The starting design is a 126-residue nanobody that sits against a largely helical face of a putative polysaccharide deacetylase family protein from Desulfovibrionaceae. Nothing here is measured: every structure and outcome is a prediction.

Target sequence: MENGTTTYEGWIYGIGEWQYSKISKLLKSAFPDVSYEYLDDNTGTVWISGPSPMFEEDEDNLLATFDLVADQIIESGKGVLLSKKWDNHGSVELKSYEFGSKTWTQKDFQLGA

Starting nanobody: QVQLQESGGGLVQAGGSLRLSCAASGGTLSLYDNAWFRQAPGKAREFAAGISAFEDDTDYEDSVKGRFTISRDNAKNTMYLQMNSLKPEDTAVYYCAADFGYDDDYGDWNNNFAYWGKGTQVTVSS

The predicted pose of the binder on its target:
């Protein structure tokens, strides 16, 4: 599943168990590999990997999901999610989504062209 | 803060139909569990119909199955309750509600929802 499929990989630190319970169903529906590692004292890390067919045709819902996830991040939290999409011509569209408490930012890269 | 506003209530004859709308702002409805609850005079507010976050799985209270249909239009950020074959016992204030889609709460429509509309009156006359 290489051409045209966007794959995601990354982690978000600073999400407690209660906060994760609010978003875990959505994340597991959206991504095939989601895990949560409880660290201590009401925080942990969410790990995400794989394609997301659910978001392939609906970037607006992807970004709305990122808003909801960011709302769950504690002040000292941070994360990064990288997306990679290959086109039919050997180019790759790479984006990084950098998360903090109640915020995220996007950086786009064009490789090959 | 998700904000919910119902519309479409009113007076209708038994056997008739109504369509309720619940417009949302401040959040994307499809990312939450959405539900309609109703409160008949002198009774507790109770679940009528629900639609799950993102996956659009629906559930209905037994007395409305086959007569009521819940749906969601994501482009308009609005959910609907189509009510057909209305009976006098359907008379109630109808509330729309939205809640986070907790893993262990799927299909449990008795939990306190995080966000509520103000309600719209439906009156079914015989």
């Amino acid at each position: 599943m290489e051409n045209g499929t966007t794959t995601y990989e990354g982690w978000i630190y600073g999400i407690g168990e209660w906060q994760y319970s609010k978003i875990s169903k959505l994340l597991k529906s959206a991504f095939p590999d989601v895990s949560y590692e409880y660290l201590d004292d009401n925080t942990g890390t969410v790990w995400i990997s794989g394609p997301s067919p659910m978001f392939e045709e609906d970037e607006d819902n992807l970004l709305a999901t990122f808003d909801l996830v960011a709302d769950q991040i504690i002040e000292s939290g941070k994360g990064v999610l990288l997306s990679k999409k290959w086109d039919n011509h050997g180019s790759v569209e790479l984006k990084s989504y950098e998360f903090g408490s109640k915020t995220w930012t996007q950086k786009d890269f064009q490789l090959g062209a | 803060q998700v904000q919910l506003q119902e519309s479409g209530g009113g007076l209708v004859q038994a056997g008739g139909s109504l369509r309720l709308s619940c417009a949302a702002s401040g959040g994307t409805l499809s990312l939450y569990d959405n539900a309609w609850f109703r409160q008949a005079p002198g009774k507790a507010r109770e679940f009528a119909a629900g639609i799950s976050a993102f996956e659009d799985d629906t559930d209905y209270e037994d007395s409305v199955k086959g007569r009521f249909t819940i749906s969601r239009d994501n482009a308009k950020n609005t959910m609907y309750l189509q009510m057909n074959s209305l009976k006098p016992e359907d008379t109630a204030v109808y509330y729309c509600a939205a809640d986070f889609g907790y893993d262990d709460d799927y299909g449990d429509w008795n939990n306190n929802f995080a966000y509520w509309g103000k309600g719209t009156q439906v009156t079914v006359s015989s």

Numbering runs sequentially along each chain, without an antibody scheme. In the binder's CDR1 loop, Leu31 rests on target Leu26, Ala64 and Leu68, and Tyr32 also meets Leu68. From CDR2, Phe54 lies against target Leu26, Met54, Phe55 and Asn61. In CDR3, Phe100, Tyr102 and Asp103 follow the target's lysine-rich helical stretch from Trp18 to Lys28. Salt bridges join binder Asp33 and Asp103 to target Lys25 and Lys28, respectively.

Each candidate makes swaps in the incumbent, the best binder so far, and is compared with it.

## Candidate 1: positions 32 and 106

What do p.Tyr32Gly and p.Tyr106Trp do together?

Prediction: The candidate underperforms badly in silico, with no reliable pose. Glycine removes the ring that covers target Leu68, while binder Tyr106 in CDR3 has no steady contact to lose. Lost packing is a plausible cause, but the swaps are not separated.

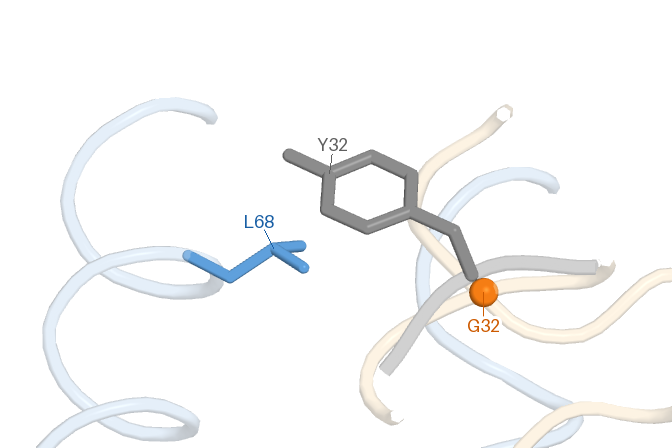
The p.Tyr32Gly swap near target Leu68, overlaid on the incumbent's pose, with the old side chain gray, the new residue orange and the target blue. The close-ups each come from a single predicted structure, whose polar contacts are dashed; the text follows the consensus of the predictions, so the two can differ.

## Candidate 2: positions 100 and 102

How does CDR3 take p.Phe100Tyr with p.Tyr102Ser?

Prediction: The pair underperforms in silico, and its placement is uncertain. In the incumbent, Phe100 meets target Lys22, and Tyr102 spans target Trp18, Ser21 and Lys22. Serine is probably too small for that surface, though either swap could contribute.

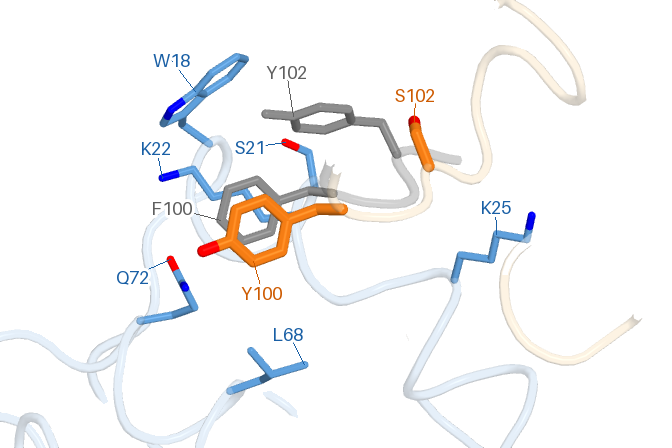
The p.Phe100Tyr and p.Tyr102Ser swaps among target Trp18, Ser21, Lys22, Lys25, Leu68 and Gln72.

## Candidate 3: positions 32 and 101

What follows from p.Tyr32Arg plus p.Gly101Ser?

Prediction: This design underperforms by a wide margin in silico and finds no convincing pose. Arginine brings charge to the position facing hydrophobic target Leu68. Serine adds a side chain where binder Gly101 only grazes target Ser21, Lys22 and Lys25, and might alter the loop's shape.

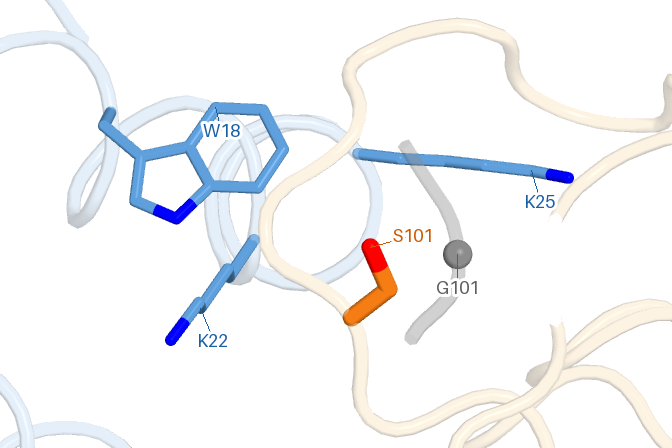
The p.Gly101Ser swap, overlaid on the incumbent's pose, near target Trp18, Lys22 and Lys25.

## Candidate 4: position 103

What does p.Asp103Tyr do in CDR3?

Prediction: It underperforms heavily in silico. Aspartate hydrogen-bonds to target Ser24, leans on Lys25 and pairs with Lys28. A bulky, neutral ring cannot keep that salt bridge, which may be why no dependable pose emerges.

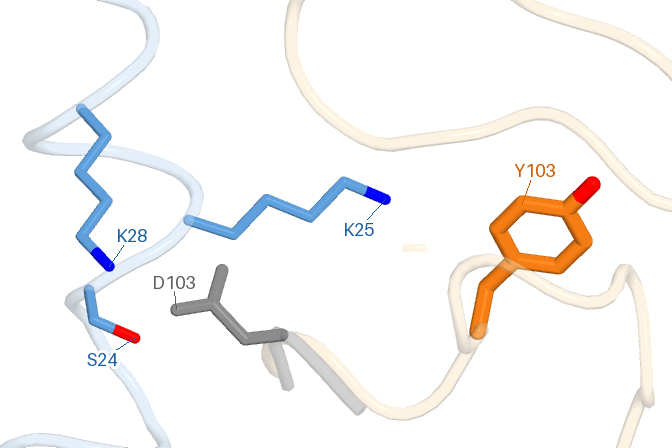
The p.Asp103Tyr swap, overlaid on the incumbent's pose, beside target Ser24, Lys25 and Lys28.

## Candidate 5: position 102

How does p.Tyr102Phe, which removes a hydroxyl, fare?

Prediction: In silico, it underperforms severely. Phenylalanine retains the ring that lies against target Trp18, Ser21 and Lys22, yet the binder cannot be placed with confidence. The contacts do not explain so large an effect.

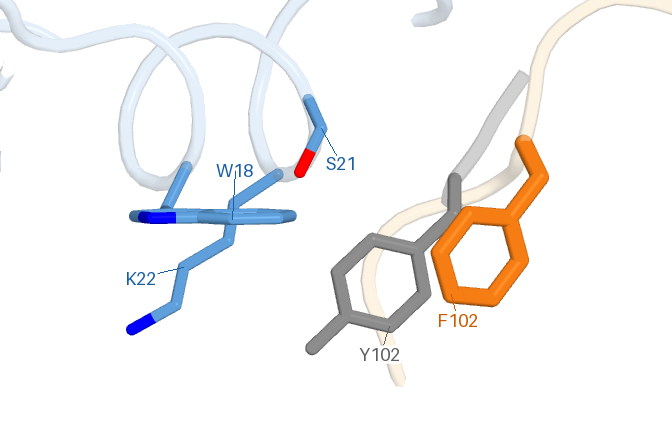
The p.Tyr102Phe swap beside target Trp18, Ser21 and Lys22.

## Candidate 6: position 54

What comes of a larger CDR2 ring, through p.Phe54Trp?

Prediction: The candidate roughly ties in silico. Tryptophan keeps contact with target Leu26, Met54 and Phe55 but loses Asn61, while binder Phe100 gains target Leu68. Extra bulk seems to offer little, and the starting design remains the incumbent.

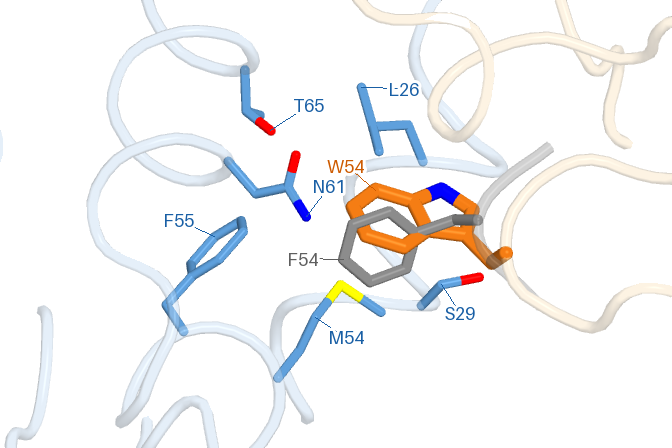
The p.Phe54Trp swap with target residues including Leu26, Met54, Phe55 and Asn61.

## Candidate 7: positions 100 and 103

What do p.Phe100Tyr and p.Asp103Glu do together?

Prediction: The pair outperforms in silico, and both swaps carry forward. Tyr100 still meets target Lys22. Glu103 keeps the hydrogen bond to target Ser24, the Lys25 contact and the Lys28 salt bridge, and adds packing against Ser24 and Lys28. Its extra methylene may help it lie along the helix, although binder Asp33 loses its salt bridge to target Lys25. Neither swap can take sole credit here.

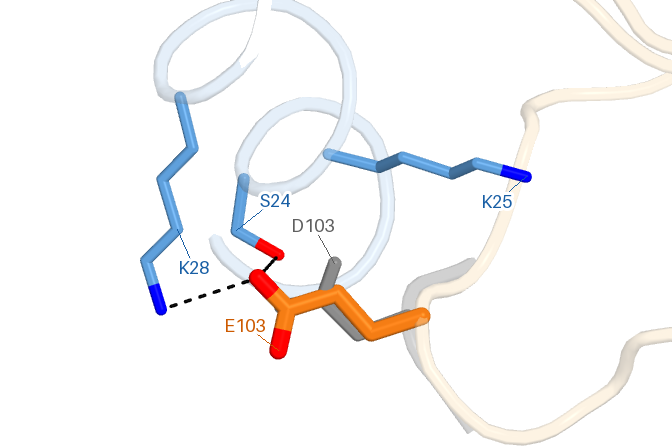
The p.Asp103Glu swap beside target Ser24, Lys25 and Lys28.

## Candidate 8: positions 55 and 102

How does the new incumbent take p.Glu55Tyr with p.Tyr102Thr?

Prediction: The result underperforms sharply in silico and lacks a trustworthy pose. Binder Glu55 in CDR2 has no steady partner, so suspicion falls on threonine, which removes the ring from target Trp18, Ser21 and Lys22. That remains an inference.

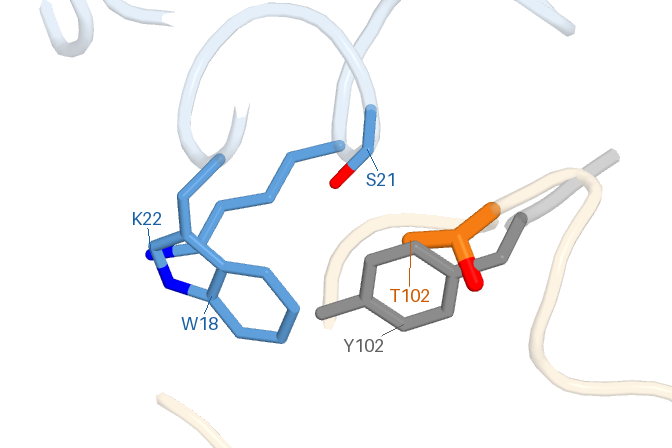
The p.Tyr102Thr swap near target Trp18, Ser21 and Lys22.

## Candidate 9: position 102

What does p.Tyr102Phe do with binder Tyr100 and Glu103 in place?

Prediction: It runs about level in silico and is not kept. The ring holds target Trp18, Ser21 and Lys22, though binder Leu31 and Tyr32 lose target Leu68. The same swap is costly in the starting design, so the hydroxyl's importance apparently depends on its neighbours.

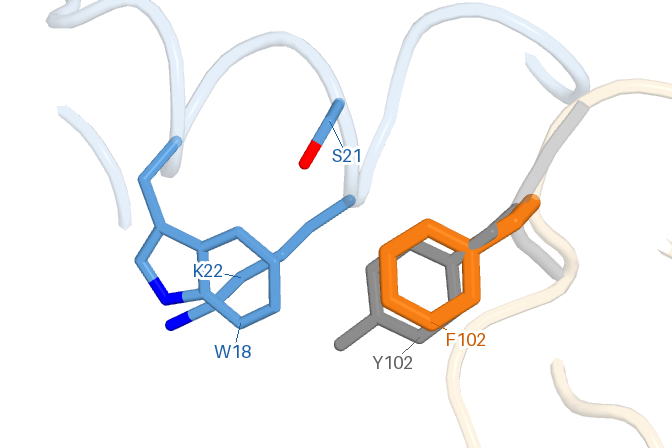
The p.Tyr102Phe swap with target Trp18, Ser21 and Lys22.

## Candidate 10: position 101

How does CDR3 respond to p.Gly101Pro?

Prediction: The candidate outperforms in silico and becomes the incumbent. Glycine skims target Ser21, Lys22 and Lys25, and proline only skims the lysines, so new contacts do not explain the gain. Proline restricts the backbone and may hold the loop in a suitable shape.

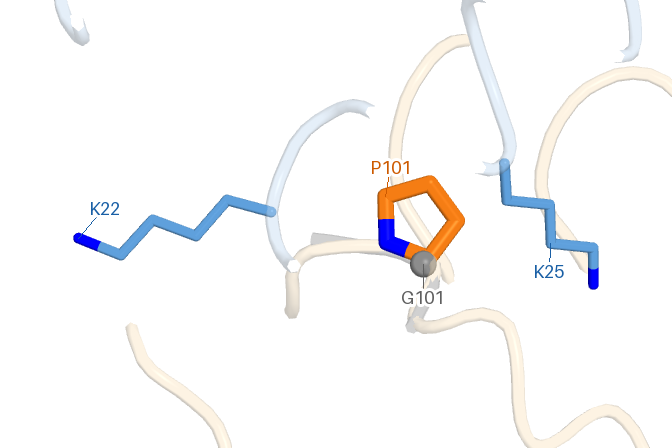
The p.Gly101Pro swap near target Lys22 and Lys25.

## Candidate 11: positions 28 and 54

What follows from p.Thr28Asp plus p.Phe54Lys?

Prediction: Together they underperform greatly in silico, leaving the pose unresolved. Binder Thr28 in CDR1 only brushes target Asn61 and Ala64, whereas Phe54 now rests on target Lys25, Leu26, Ser29 and Met54. Lysine probably suits neither the hydrophobic residues nor the nearby positive charge, though aspartate may share the blame.

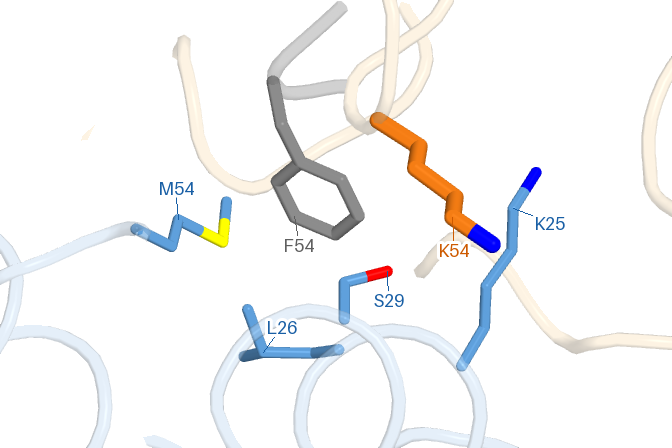
The p.Phe54Lys swap, overlaid on the incumbent's pose, near target Lys25, Leu26, Ser29 and Met54.

## Candidate 12: position 31

What does p.Leu31Ile do in CDR1?

Prediction: It underperforms in silico. Isoleucine keeps target Leu26 and Ala64 and trades Thr65 for Leu68. Binder Ser30 gains a hydrogen bond to target Asn61, but binder Tyr32 loses Leu68. Branching closer to the backbone may disturb how the loop's side chains share this patch.

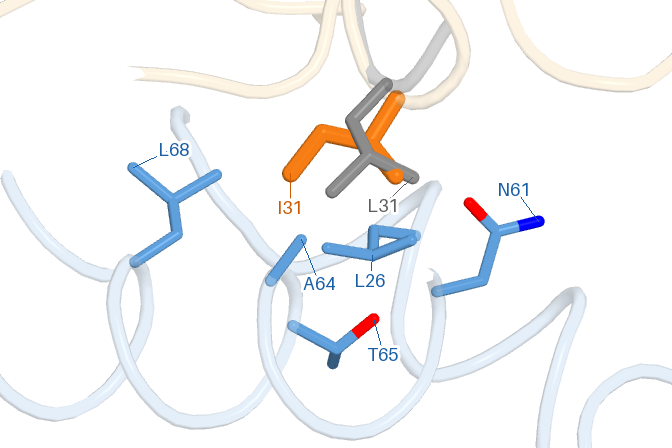
The p.Leu31Ile swap among target Leu26, Asn61, Ala64, Thr65 and Leu68.

## Candidate 13: position 100

How does p.Tyr100Asp fare?

Prediction: The swap underperforms drastically in silico, with no credible pose. The incumbent's tyrosine reaches both target Lys22 and Leu68. Aspartate might complement the lysine's charge, but it is probably too short and polar to replace that packing.

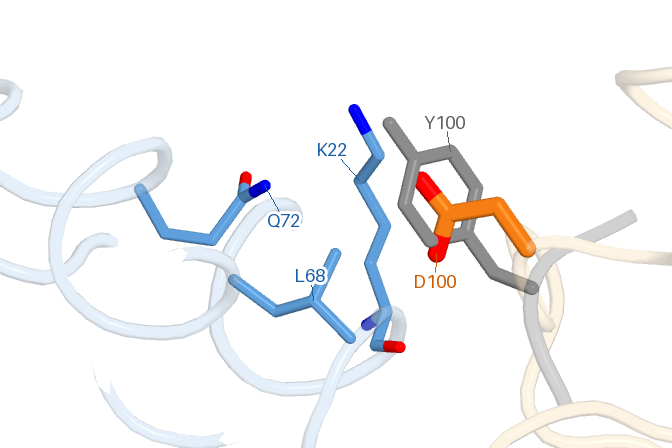
The p.Tyr100Asp swap near target Lys22, Leu68 and Gln72.

## Candidate 14: position 54

What comes of a smaller CDR2 side chain, through p.Phe54Leu?

Prediction: Leucine outperforms in silico and is carried forward. Of phenylalanine's target partners, Lys25, Leu26, Ser29 and Met54, it keeps only Leu26, which binder Pro101 now meets too. A compact hydrophobic residue may let the loops settle better around that spot.

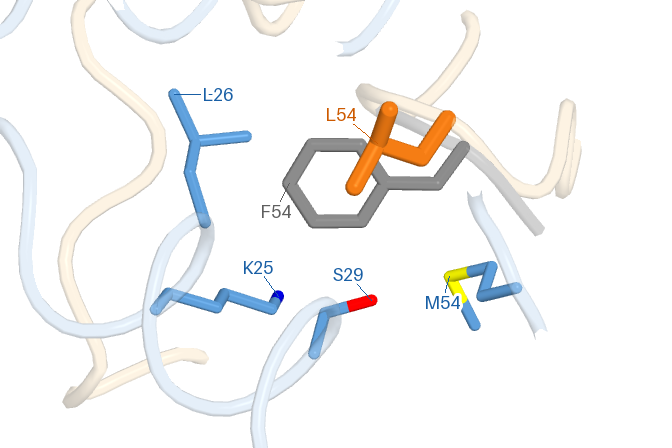
The p.Phe54Leu swap beside target Lys25, Leu26, Ser29 and Met54.

## Candidate 15: position 101

How does CDR3 respond to p.Pro101Asn?

Prediction: The candidate underperforms steeply in silico and has no well-defined pose. Asparagine puts a polar amide where proline touches target Leu26, and it also frees the backbone. Either change could account for the drop.

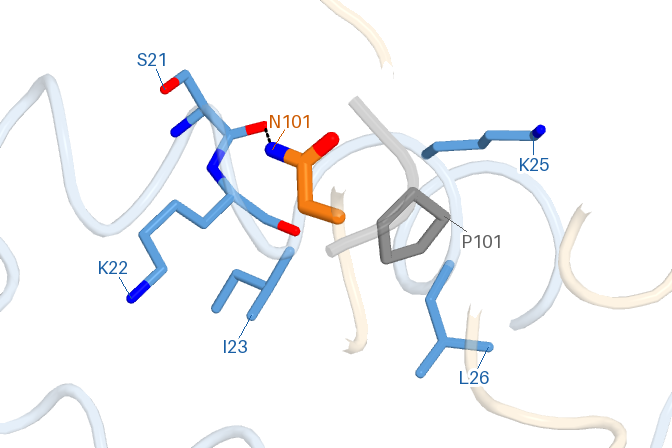
The p.Pro101Asn swap among target Ser21, Lys22, Ile23, Lys25 and Leu26.

## Candidate 16: position 103

What happens when p.Glu103Asp restores the original acid?

Prediction: The reversal underperforms in silico. Aspartate keeps the hydrogen bond to target Ser24 but loses the packing against Lys25 and Lys28, along with the Lys28 salt bridge. With charge unchanged, this lone swap suggests that glutamate's reach matters.

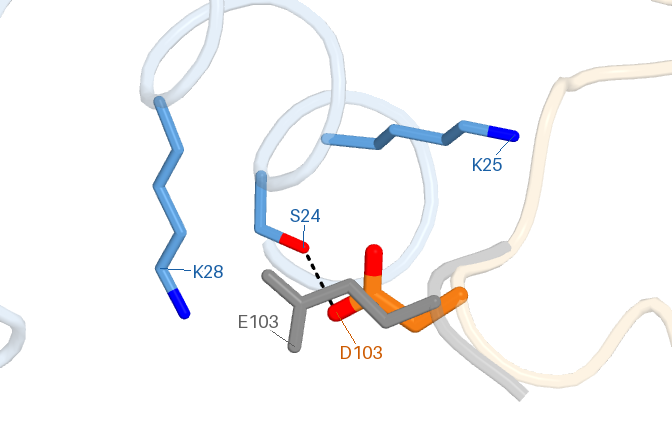
The p.Glu103Asp swap beside target Ser24, Lys25 and Lys28.

## Candidate 17: position 32

What does p.Tyr32Arg do by itself?

Prediction: In silico, it underperforms the incumbent. Tyrosine lies against target Leu68, while arginine makes only glancing contact. A flexible, charged chain seems a poorer cover for leucine than an aromatic ring.

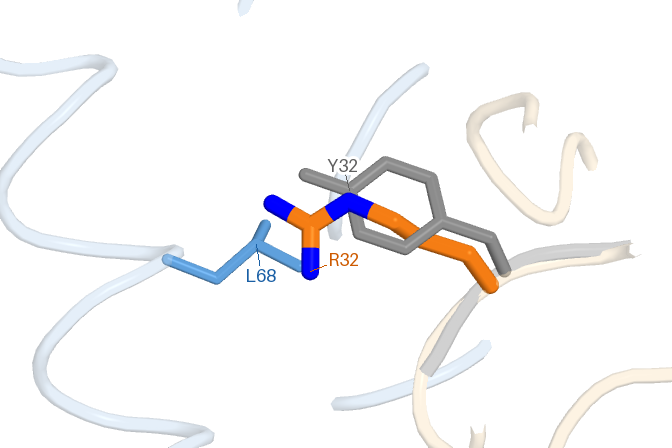
The p.Tyr32Arg swap next to target Leu68.

## Candidate 18: positions 32 and 102

How do p.Tyr32Val and p.Tyr102Ile fare together?

Prediction: They underperform by a long way in silico. Valine still meets target Leu68, but isoleucine loses Lys22 and hardly reaches Trp18 and Ser21. Binder Thr28, Leu54 and Glu103 also lose packing against target Ala64, Leu26 and Lys28, respectively. Binder Tyr100 gains a hydrogen bond and packing with target Gln72, evidently too little to compensate. The missing ring at 102 is the likelier cause, though it is not isolated.

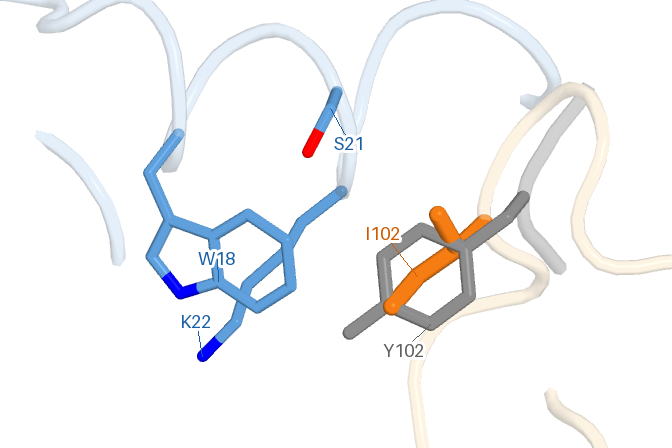
The p.Tyr102Ile swap near target Trp18, Ser21 and Lys22.

## The overall best design

Candidate 14, carrying p.Phe54Leu, p.Phe100Tyr, p.Gly101Pro and p.Asp103Glu, far outperforms the starting design in silico, and its interface is predicted with confidence.

Final sequence: QVQLQESGGGLVQAGGSLRLSCAASGGTLSLYDNAWFRQAPGKAREFAAGISALEDDTDYEDSVKGRFTISRDNAKNTMYLQMNSLKPEDTAVYYCAADYPYEDDYGDWNNNFAYWGKGTQVTVSS

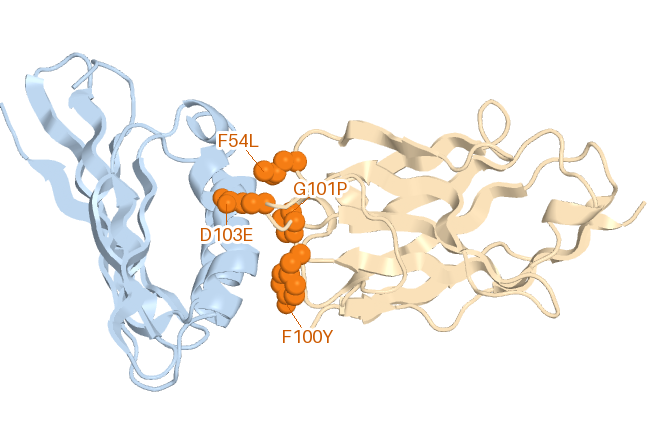
The final complex, with the target pale blue, the binder pale orange and the side chains that differ from the start as orange spheres.

## What this target wants

The predictions favor hydrophobic cover for target Leu26, Ala64 and Leu68, supplied by binder Leu31, Tyr32 and Leu54, with Thr28 also resting on Ala64. Fit seems to count for more than size: leucine beats isoleucine at 31 and phenylalanine at 54.

In CDR3, they favor an aromatic residue at 100 spanning target Lys22 and Leu68, proline at 101 beside target Leu26, and an aromatic ring at 102 against target Trp18, Ser21 and Lys22, with tyrosine the safer choice. At 103, they prefer glutamate, which reaches target Ser24 and Lys28.

Single swaps argue against arginine at binder position 32, aspartate at 100, asparagine at 101 and tyrosine at 103. Glycine at 32, lysine at 54 and nonaromatic residues at 102 also look unfavorable, though that evidence comes only from paired swaps.